Target, the immunity protein Imm1 from Thauera: MVFKFILALLTNDVLASFLMKWNVQWSDWNSVFERNVATSNEAFTLLDEVRDTAKIPAIVEFFNHEGVSLGIGIGREKTVLTFQKSNDPPYFISIGESNSSGTTTFCYGTEESEYLERNLVDLDSGFRAVQEFLLSGEMPRTLQWEML

Starting binder, a 63-residue minibinder: EEEEADSIEELYALLRKKFGDKFKAKFGRKYGKNLSPETFERRFDRYFYFYVAIRFYLYVRRQ

Modelled complex:
Amino acid sequence: MVFKFILALLTNDVLASFLMKWNVQWSDWNSVFERNVATSNEAFTLLDEVRDTAKIPAIVEFFNHEGVSLGIGIGREKTVLTFQKSNDPPYFISIGESNSSGTTTFCYGTEESEYLERNLVDLDSGFRAVQEFLLSGEMPRTLQWEML
Amino acid sequence: EEEEADSIEELYALLRKKFGDKFKAKFGRKYGKNLSPETFERRFDRYFYFYVAIRFYLYVRRQ
Repeated sequence: MVFKFILALLTNDVLASFLMKWNVQWSDWNSVFERNVATSNEAFTLLDEVRDTAKIPAIVEFFNHEGVSLGIGIGREKTVLTFQKSNDPPYFISIGESNSSGTTTFCYGTEESEYLERNLVDLDSGFRAVQEFLLSGEMPRTLQWEML
Repeated sequence: EEEEADSIEELYALLRKKFGDKFKAKFGRKYGKNLSPETFERRFDRYFYFYVAIRFYLYVRRQ
């Protein structure tokens, strides 16, 4: 029993890595981009690549195999995060510290979508939330969220 | 029309009826070349639901 546990753990770790693989999607006005990443290092390398190469600010969405997803806005000084447990509503959006009713934009799908400044958080806070999601597959607890 | 939506579901129904096919065609021109039919339908459904949800959220907050 216990002696097989170590082998099972190694096998489960490999399976968990494949099962924790994330499909990552973003777009600009003309093109759709998609990558698969298997580790946090790959995910953050990709986020840096998007920041350096995206023509317009974009929501980068991370999907696990169950369809749970976290979106993060890349390309501006601040970010917005979105979370959904499934393809269906409800959806959730981050809440920051601004009381402004102003807006900014991030490209989502085929559209530049408006996001309220009240929903923006610092990029460091956004990256910490991404790390939490990649580790847990759950709504990041380090942010405040509001239902859409 | 003059109908108002009191919920995301009602707004979804209105926008799907008025604009859903047009959005799907636009989405298909950009996304459909790279996706299986099943994946395309799932991604369109998610995109459209989220598009409706964020617009409803903005509408409520601007009142």

The site was a stretch of Imm1 made mostly of strands and loops. The binder's second helix lay across the target's Y91, Y108, L116 and L148, with the acidic E34, E61, E114 and E146 nearby. Its first helix met the target's loops around N30 and T110. All structures and binding changes described here were computed, and none was measured in the lab.

## Variant 1: K26H

The binder's K26, in the first helix, rested against the target's T110 and formed a salt bridge with E111. Relative to the running best, still the starting design, K26H was predicted to bind worse. Histidine made no stable target contact, and the binder's K30 lost its hold on the target's D28, N30 and V32. Despite a few gains elsewhere, a shorter, mostly neutral side chain probably could not replace the charge pair.

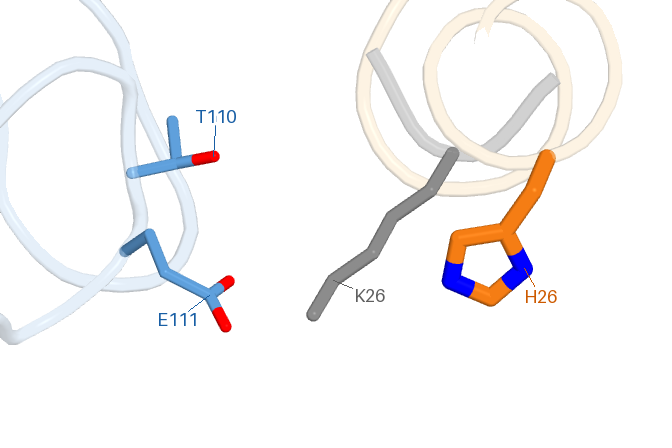
K26H beside the target's T110 and E111, with the old side chain gray, the new one orange and target residues blue. In every panel, a dashed line is a polar contact in that particular model; the text goes by what most predictions agree on, which may be fewer bonds.

## Variant 2: F50N

The binder's F50, midway along the second helix, sat among the target's T82, Y91, Y108 and L148. With F50N, predicted affinity was far lower than for the running best. No reliable pose emerged, probably because a small polar amide left this largely hydrophobic patch unfilled.

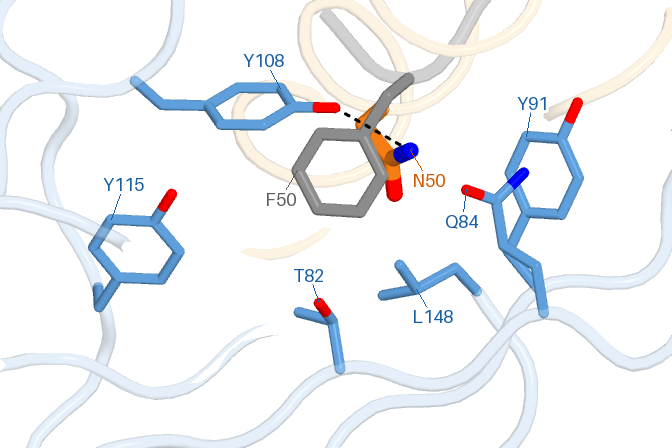
F50N with the target's T82, Y91, Y108 and L148.

## Variant 3: F50M

F50M replaced the same ring with a flexible nonpolar chain. The modelled complex was about as tight as with the running best, so the edit was not kept. Methionine touched the target's Q84, Y91 and Y108, though no longer T82 or L148. Hydrophobic bulk apparently mattered more here than aromaticity.

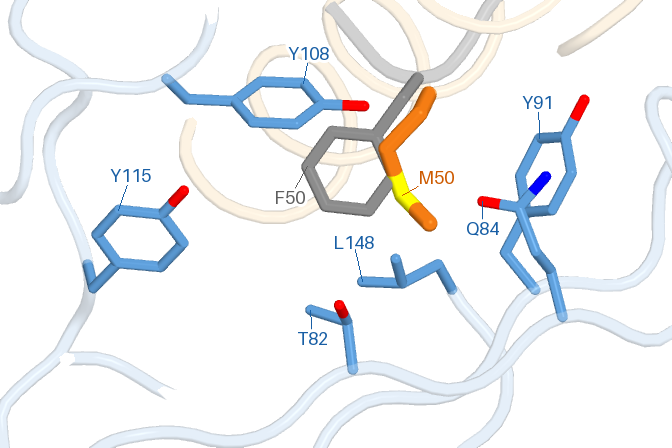
F50M with the target's Q84, Y91, Y108 and L148.

## Variant 4: F50Y

F50Y added a hydroxyl to the ring lying against the target's Y91 and Y108. The predicted effect, judged against the running best, was a large reduction in binding. The variant could not be placed with confidence. Together with the asparagine and methionine results, this suggested a snug site that disfavored polar groups.

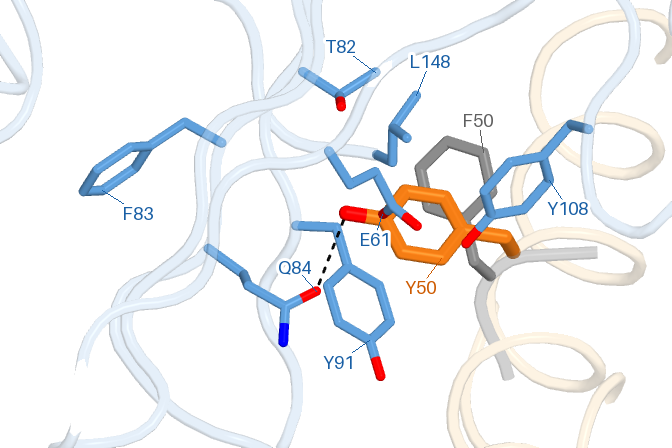
F50Y with the target's T82, Q84, Y91 and Y108.

## Variant 5: D45S

The binder's D45, in the second helix, had no persistent contact with the target. When it became serine, the computed outcome was a steep decline from the running best, with no dependable pose. The contacts did not explain this, though the aspartate may have supported the binder's own fold.

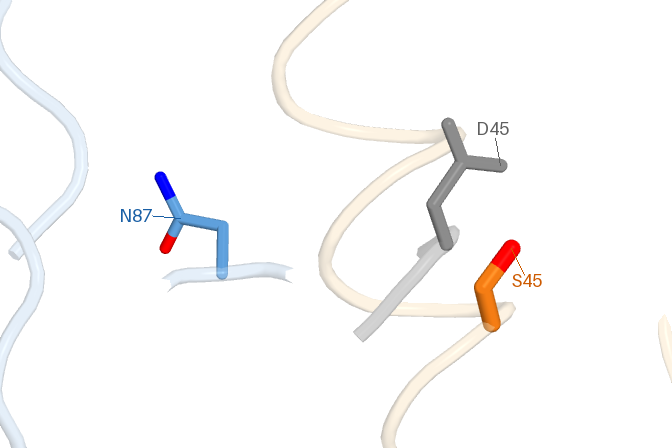
D45S near the target's N87.

## Variant 6: R46A

The binder's R46 paired with the target's E61, lay against F63 and N87, and hydrogen-bonded to Y108. The binder bearing R46A was predicted to engage less tightly than the running best. Alanine touched only N87, and the binder's R42 and R43 lost their links to the target's N87 and E34. Arginine's reach and polar tip probably secured this whole stretch of helix.

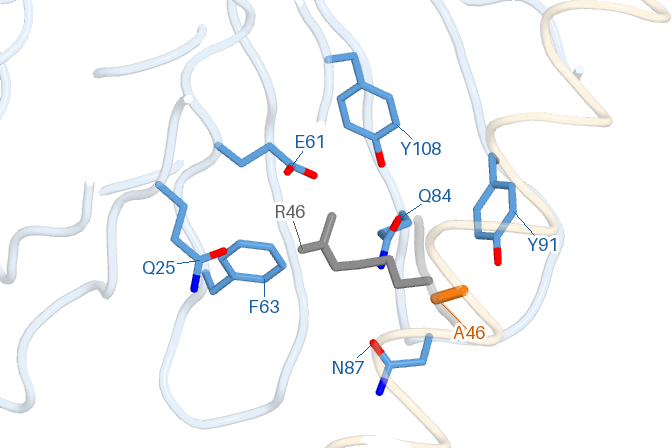
R46A with the target's E61, F63, N87 and Y108.

## Variant 7: Y49I

The binder's Y49 leaned on the target's P89 and Y91. Relative to the running best, Y49I was predicted to bind far worse. No convincing pose was found. A β-branched side chain with no polar group may have been a poor match for the target's loop around N87.

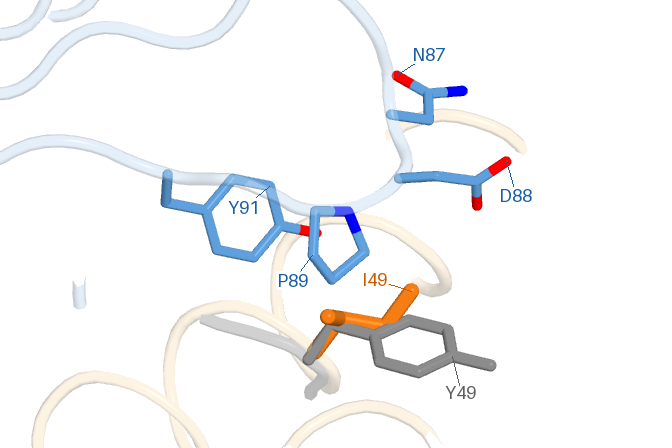
Y49I with the target's N87, D88, P89 and Y91.

## Variant 8: Y57K

The binder's Y57, late in the second helix, contacted the target's L116 and L148 and hydrogen-bonded to R118, N119 and E146. Predicted affinity for Y57K fell far below that of the running best, and the pose was uncertain. Lysine presumably could not reproduce a broad ring with a hydroxyl at its tip, and it brought positive charge near the target's R118.

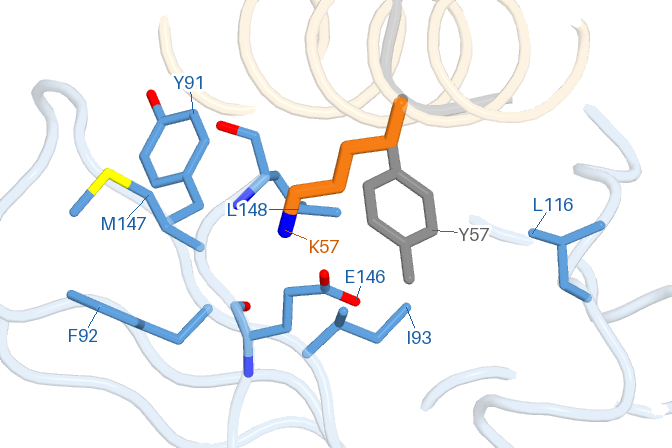
Y57K laid onto the earlier design's pose, with the target's L116, E146 and L148.

## Variant 9: R46W

R46W put an indole in place of the arginine that reached the target's E61, F63, N87 and Y108. The complex was predicted to be much looser than with the running best. It had no trustworthy pose, which suggested that rigid bulk was no substitute for a flexible, charged chain.

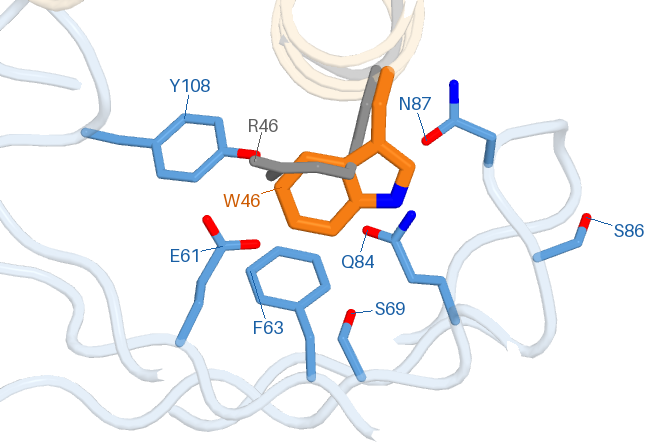
R46W laid onto the earlier design's pose, with the target's E61, F63, N87 and Y108.

## Variant 10: R61F

Near the binder's C-terminus, R61 touched the target's L116 and formed a salt bridge with E146, but also sat close to the like-charged R118. The predicted effect of R61F against the running best was neutral, and it was not carried forward. Phenylalanine settled against the target's S101, L116 and R118. New packing and relief of repulsion may have offset the lost salt bridge.

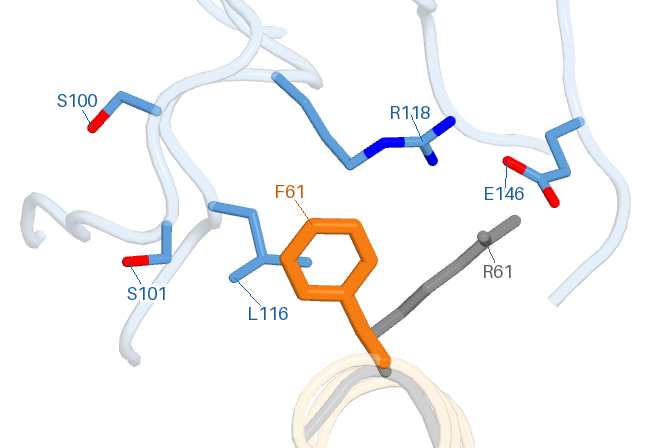
R61F with the target's S101, L116, R118 and E146.

## Variant 11: R46V

R46V swapped the arginine paired with the target's E61 for a short, branched side chain. The computed outcome was a sharp decline from the running best, with no credible pose. Like alanine, valine lacked reach and charge, and its lower helix propensity may have added to the cost.

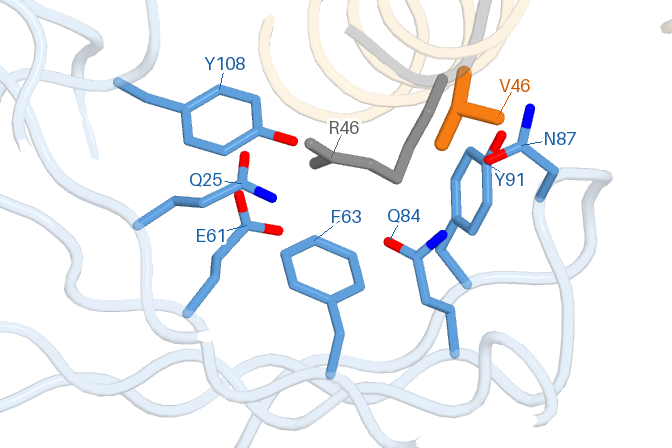
R46V laid onto the earlier design's pose, with the target's E61, F63, N87 and Y108.

## Variant 12: Y47F

The binder's Y47 lay on the target's Y108 and G109 and hydrogen-bonded to T110. The binder bearing Y47F was predicted to engage more tightly than the running best, and took its place. The ring kept its packing, and the binder's Y51 now reached the target's Y108, while the binder's R42 and Y49 let go of N87 and P89 respectively. The hydroxyl's bond may not have repaid the cost of shedding water, or its removal may have let the helix settle better.

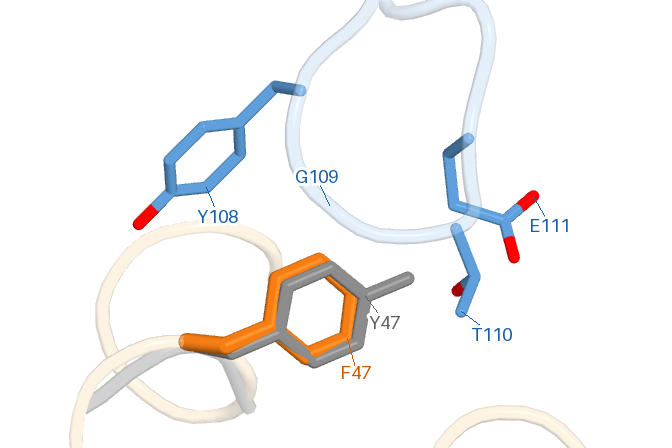
Y47F with the target's Y108, G109, T110 and E111.

## Variant 13: F23I

In the new running best, the binder's F23, in the first helix, rested on the target's E111. Relative to that design, F23I was predicted to bind worse. Isoleucine made no lasting target contact, and the binder's Y51 came away from the target's Y108. The ring had probably both covered E111 and helped position nearby binder side chains.

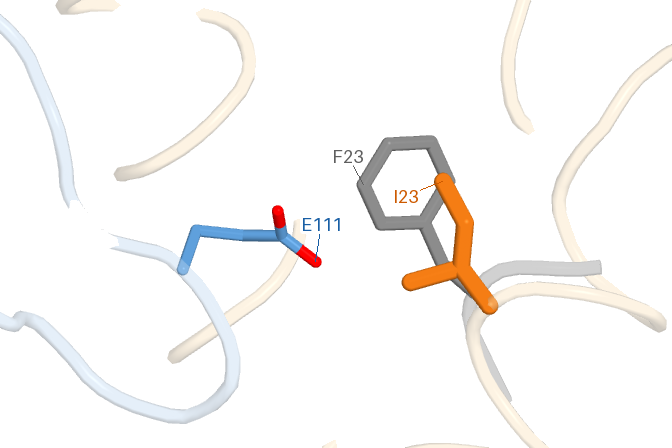
F23I beside the target's E111.

## Variant 14: F23R

F23R placed a positive charge where the ring had met the target's E111. Predicted affinity was lower than for the running best. Arginine did form a salt bridge with E111, but that apparently did not make up for the ring's packing.

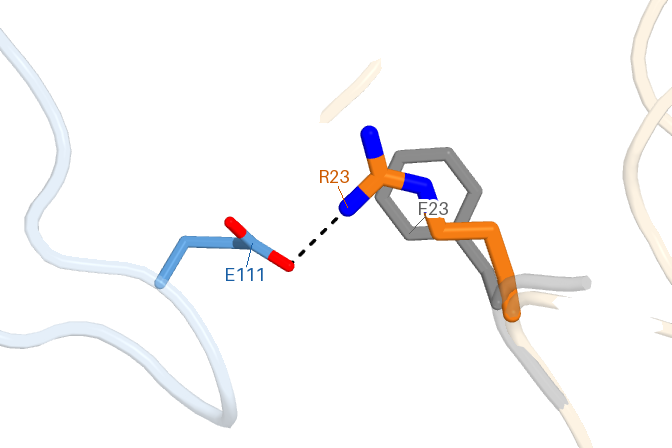
F23R beside the target's E111.

## Variant 15: K30L

The binder's K30 hydrogen-bonded to the backbone of the target's D28 and G109 and lay against V32 and T110. With K30L, the modelled complex was about as tight as the running best, which stayed unchanged. Leucine contacted the target's N30 and V32, and the binder's Y49 regained P89, though its Y31 lost a bond to the G109 backbone. Nonpolar contact seemed able to compensate for the lost hydrogen bonds.

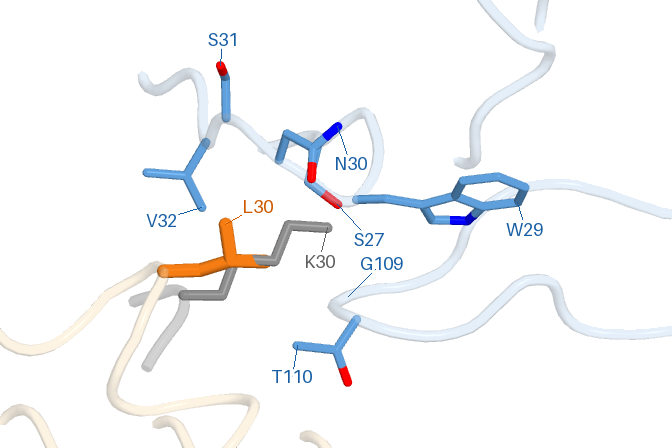
K30L with the target's N30, V32, G109 and T110.

## Variant 16: R46V

R46V was tried again, now alongside Y47F, where the arginine paired with the target's E61 and touched F63, Q84 and N87. Judged against the running best, the predicted effect was a large reduction. Again no reliable pose emerged, so the neighboring edit had apparently not eased the need for arginine.

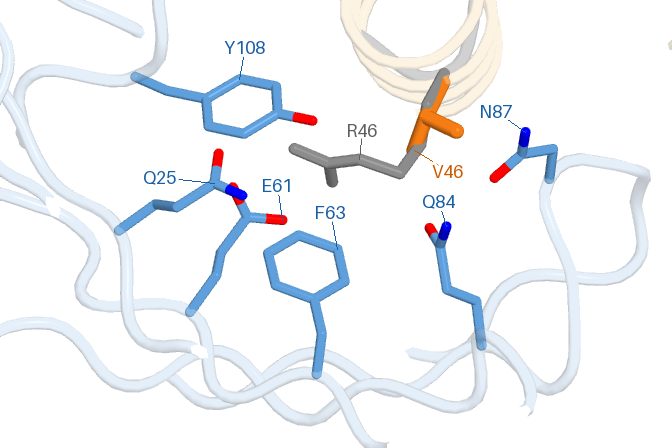
R46V laid onto the earlier design's pose, with the target's E61, F63, Q84 and N87.

## Variant 17: Y49N

By this point the binder's Y49 only grazed the target's Y91. When it became asparagine, the computed outcome was an improvement, and Y49N joined Y47F in the running best. The amide hydrogen-bonded to the backbone of the target's N87 while touching Y91. The binder's R42 regained its bond to N87, and R46 gained one to the target's G67 backbone. A compact polar group probably suited this loop, offering a bond that isoleucine, tried before Y47F, could not.

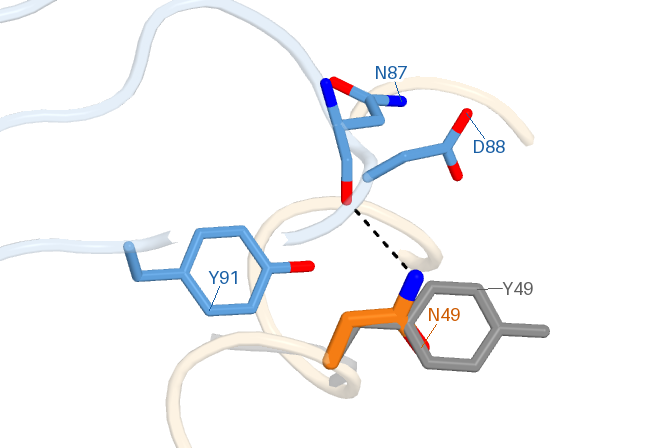
Y49N with the target's N87, D88 and Y91.

## Variant 18: K26R

The binder's K26 now hydrogen-bonded to the target's T110 backbone, besides resting on that residue and pairing with E111. The binder bearing K26R was predicted to engage about as tightly as the running best, and lysine was retained. Arginine kept the packing and salt bridge without the backbone bond. Given the histidine result, a long, positively charged chain seemed to be what counted.

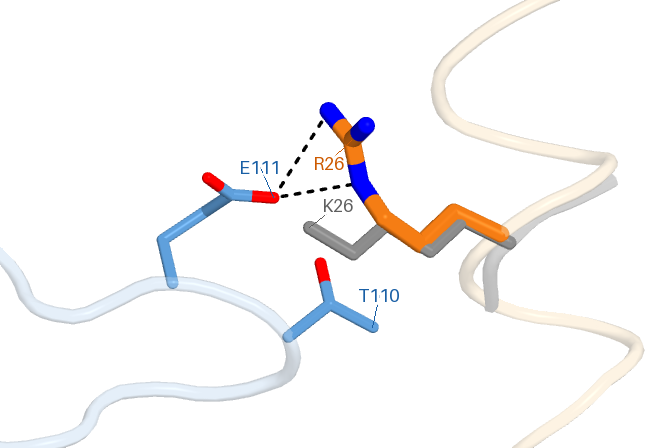
K26R beside the target's T110 and E111.

## Variant 19: K30E

The binder's K30 hydrogen-bonded to the target's S27 and the backbone of D28 and G109, and touched N30, V32 and T110. Relative to the running best, K30E was predicted to bind worse. Glutamate merely brushed N30 and V32, and new contacts elsewhere, with the target's D88, P89 and Y91, did not compensate. A carboxylate probably could supply neither lysine's bonds to backbone carbonyls nor leucine's nonpolar surface.

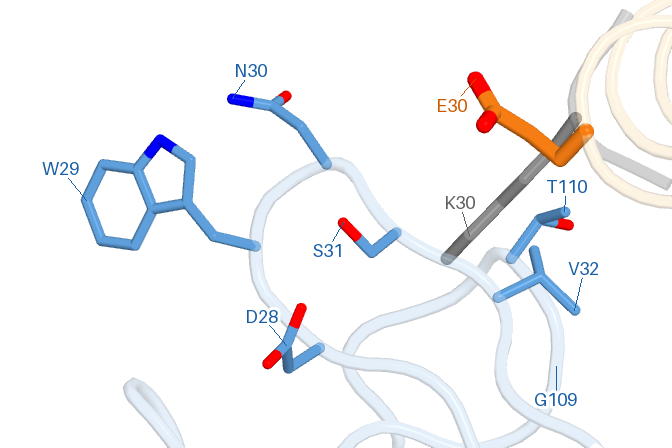
K30E with the target's D28, N30, V32 and G109.

## What the target wants

The best design overall carried Y47F and Y49N and was predicted to bind far better than the start, in a confidently modelled pose.

Final binder: EEEEADSIEELYALLRKKFGDKFKAKFGRKYGKNLSPETFERRFDRFFNFYVAIRFYLYVRRQ

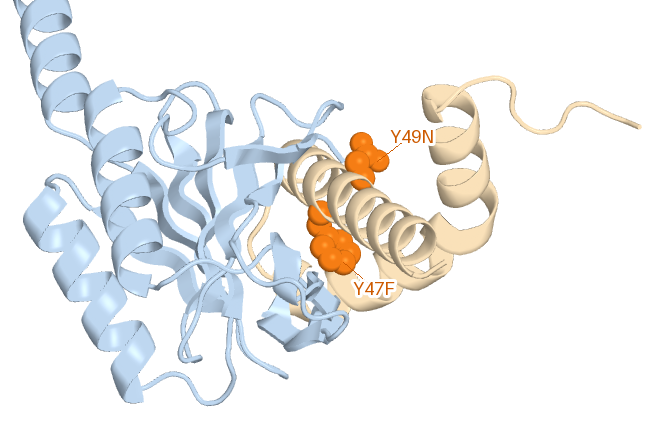
The final complex, target pale blue and binder pale orange, with the side chains changed from the start as orange spheres.

The predictions favor an interface carried by the binder's second helix. Position 50 needs hydrophobic bulk against the target's Y91 and Y108, with phenylalanine or methionine serving and asparagine or tyrosine to be avoided. Position 46 favors arginine over alanine, valine or tryptophan. In the final model it bonded to the target's G67, S69 and N87 rather than E61, so reach and hydrogen bonding may matter as much as charge. Position 57 favors tyrosine over lysine, position 47 a ring without the hydroxyl, and position 49 an asparagine that can bond to the target's N87 backbone, rather than isoleucine.

On the binder's first helix, the predictions favor phenylalanine at 23 and lysine or arginine at 26, both facing the target's E111. Position 30 accepts lysine or leucine but disfavors glutamate. Near the C-terminus, position 61 takes arginine or phenylalanine about equally. The binder's D45 is best left in place, since serine there was predicted to be very costly even though the aspartate had no steady hold on the target.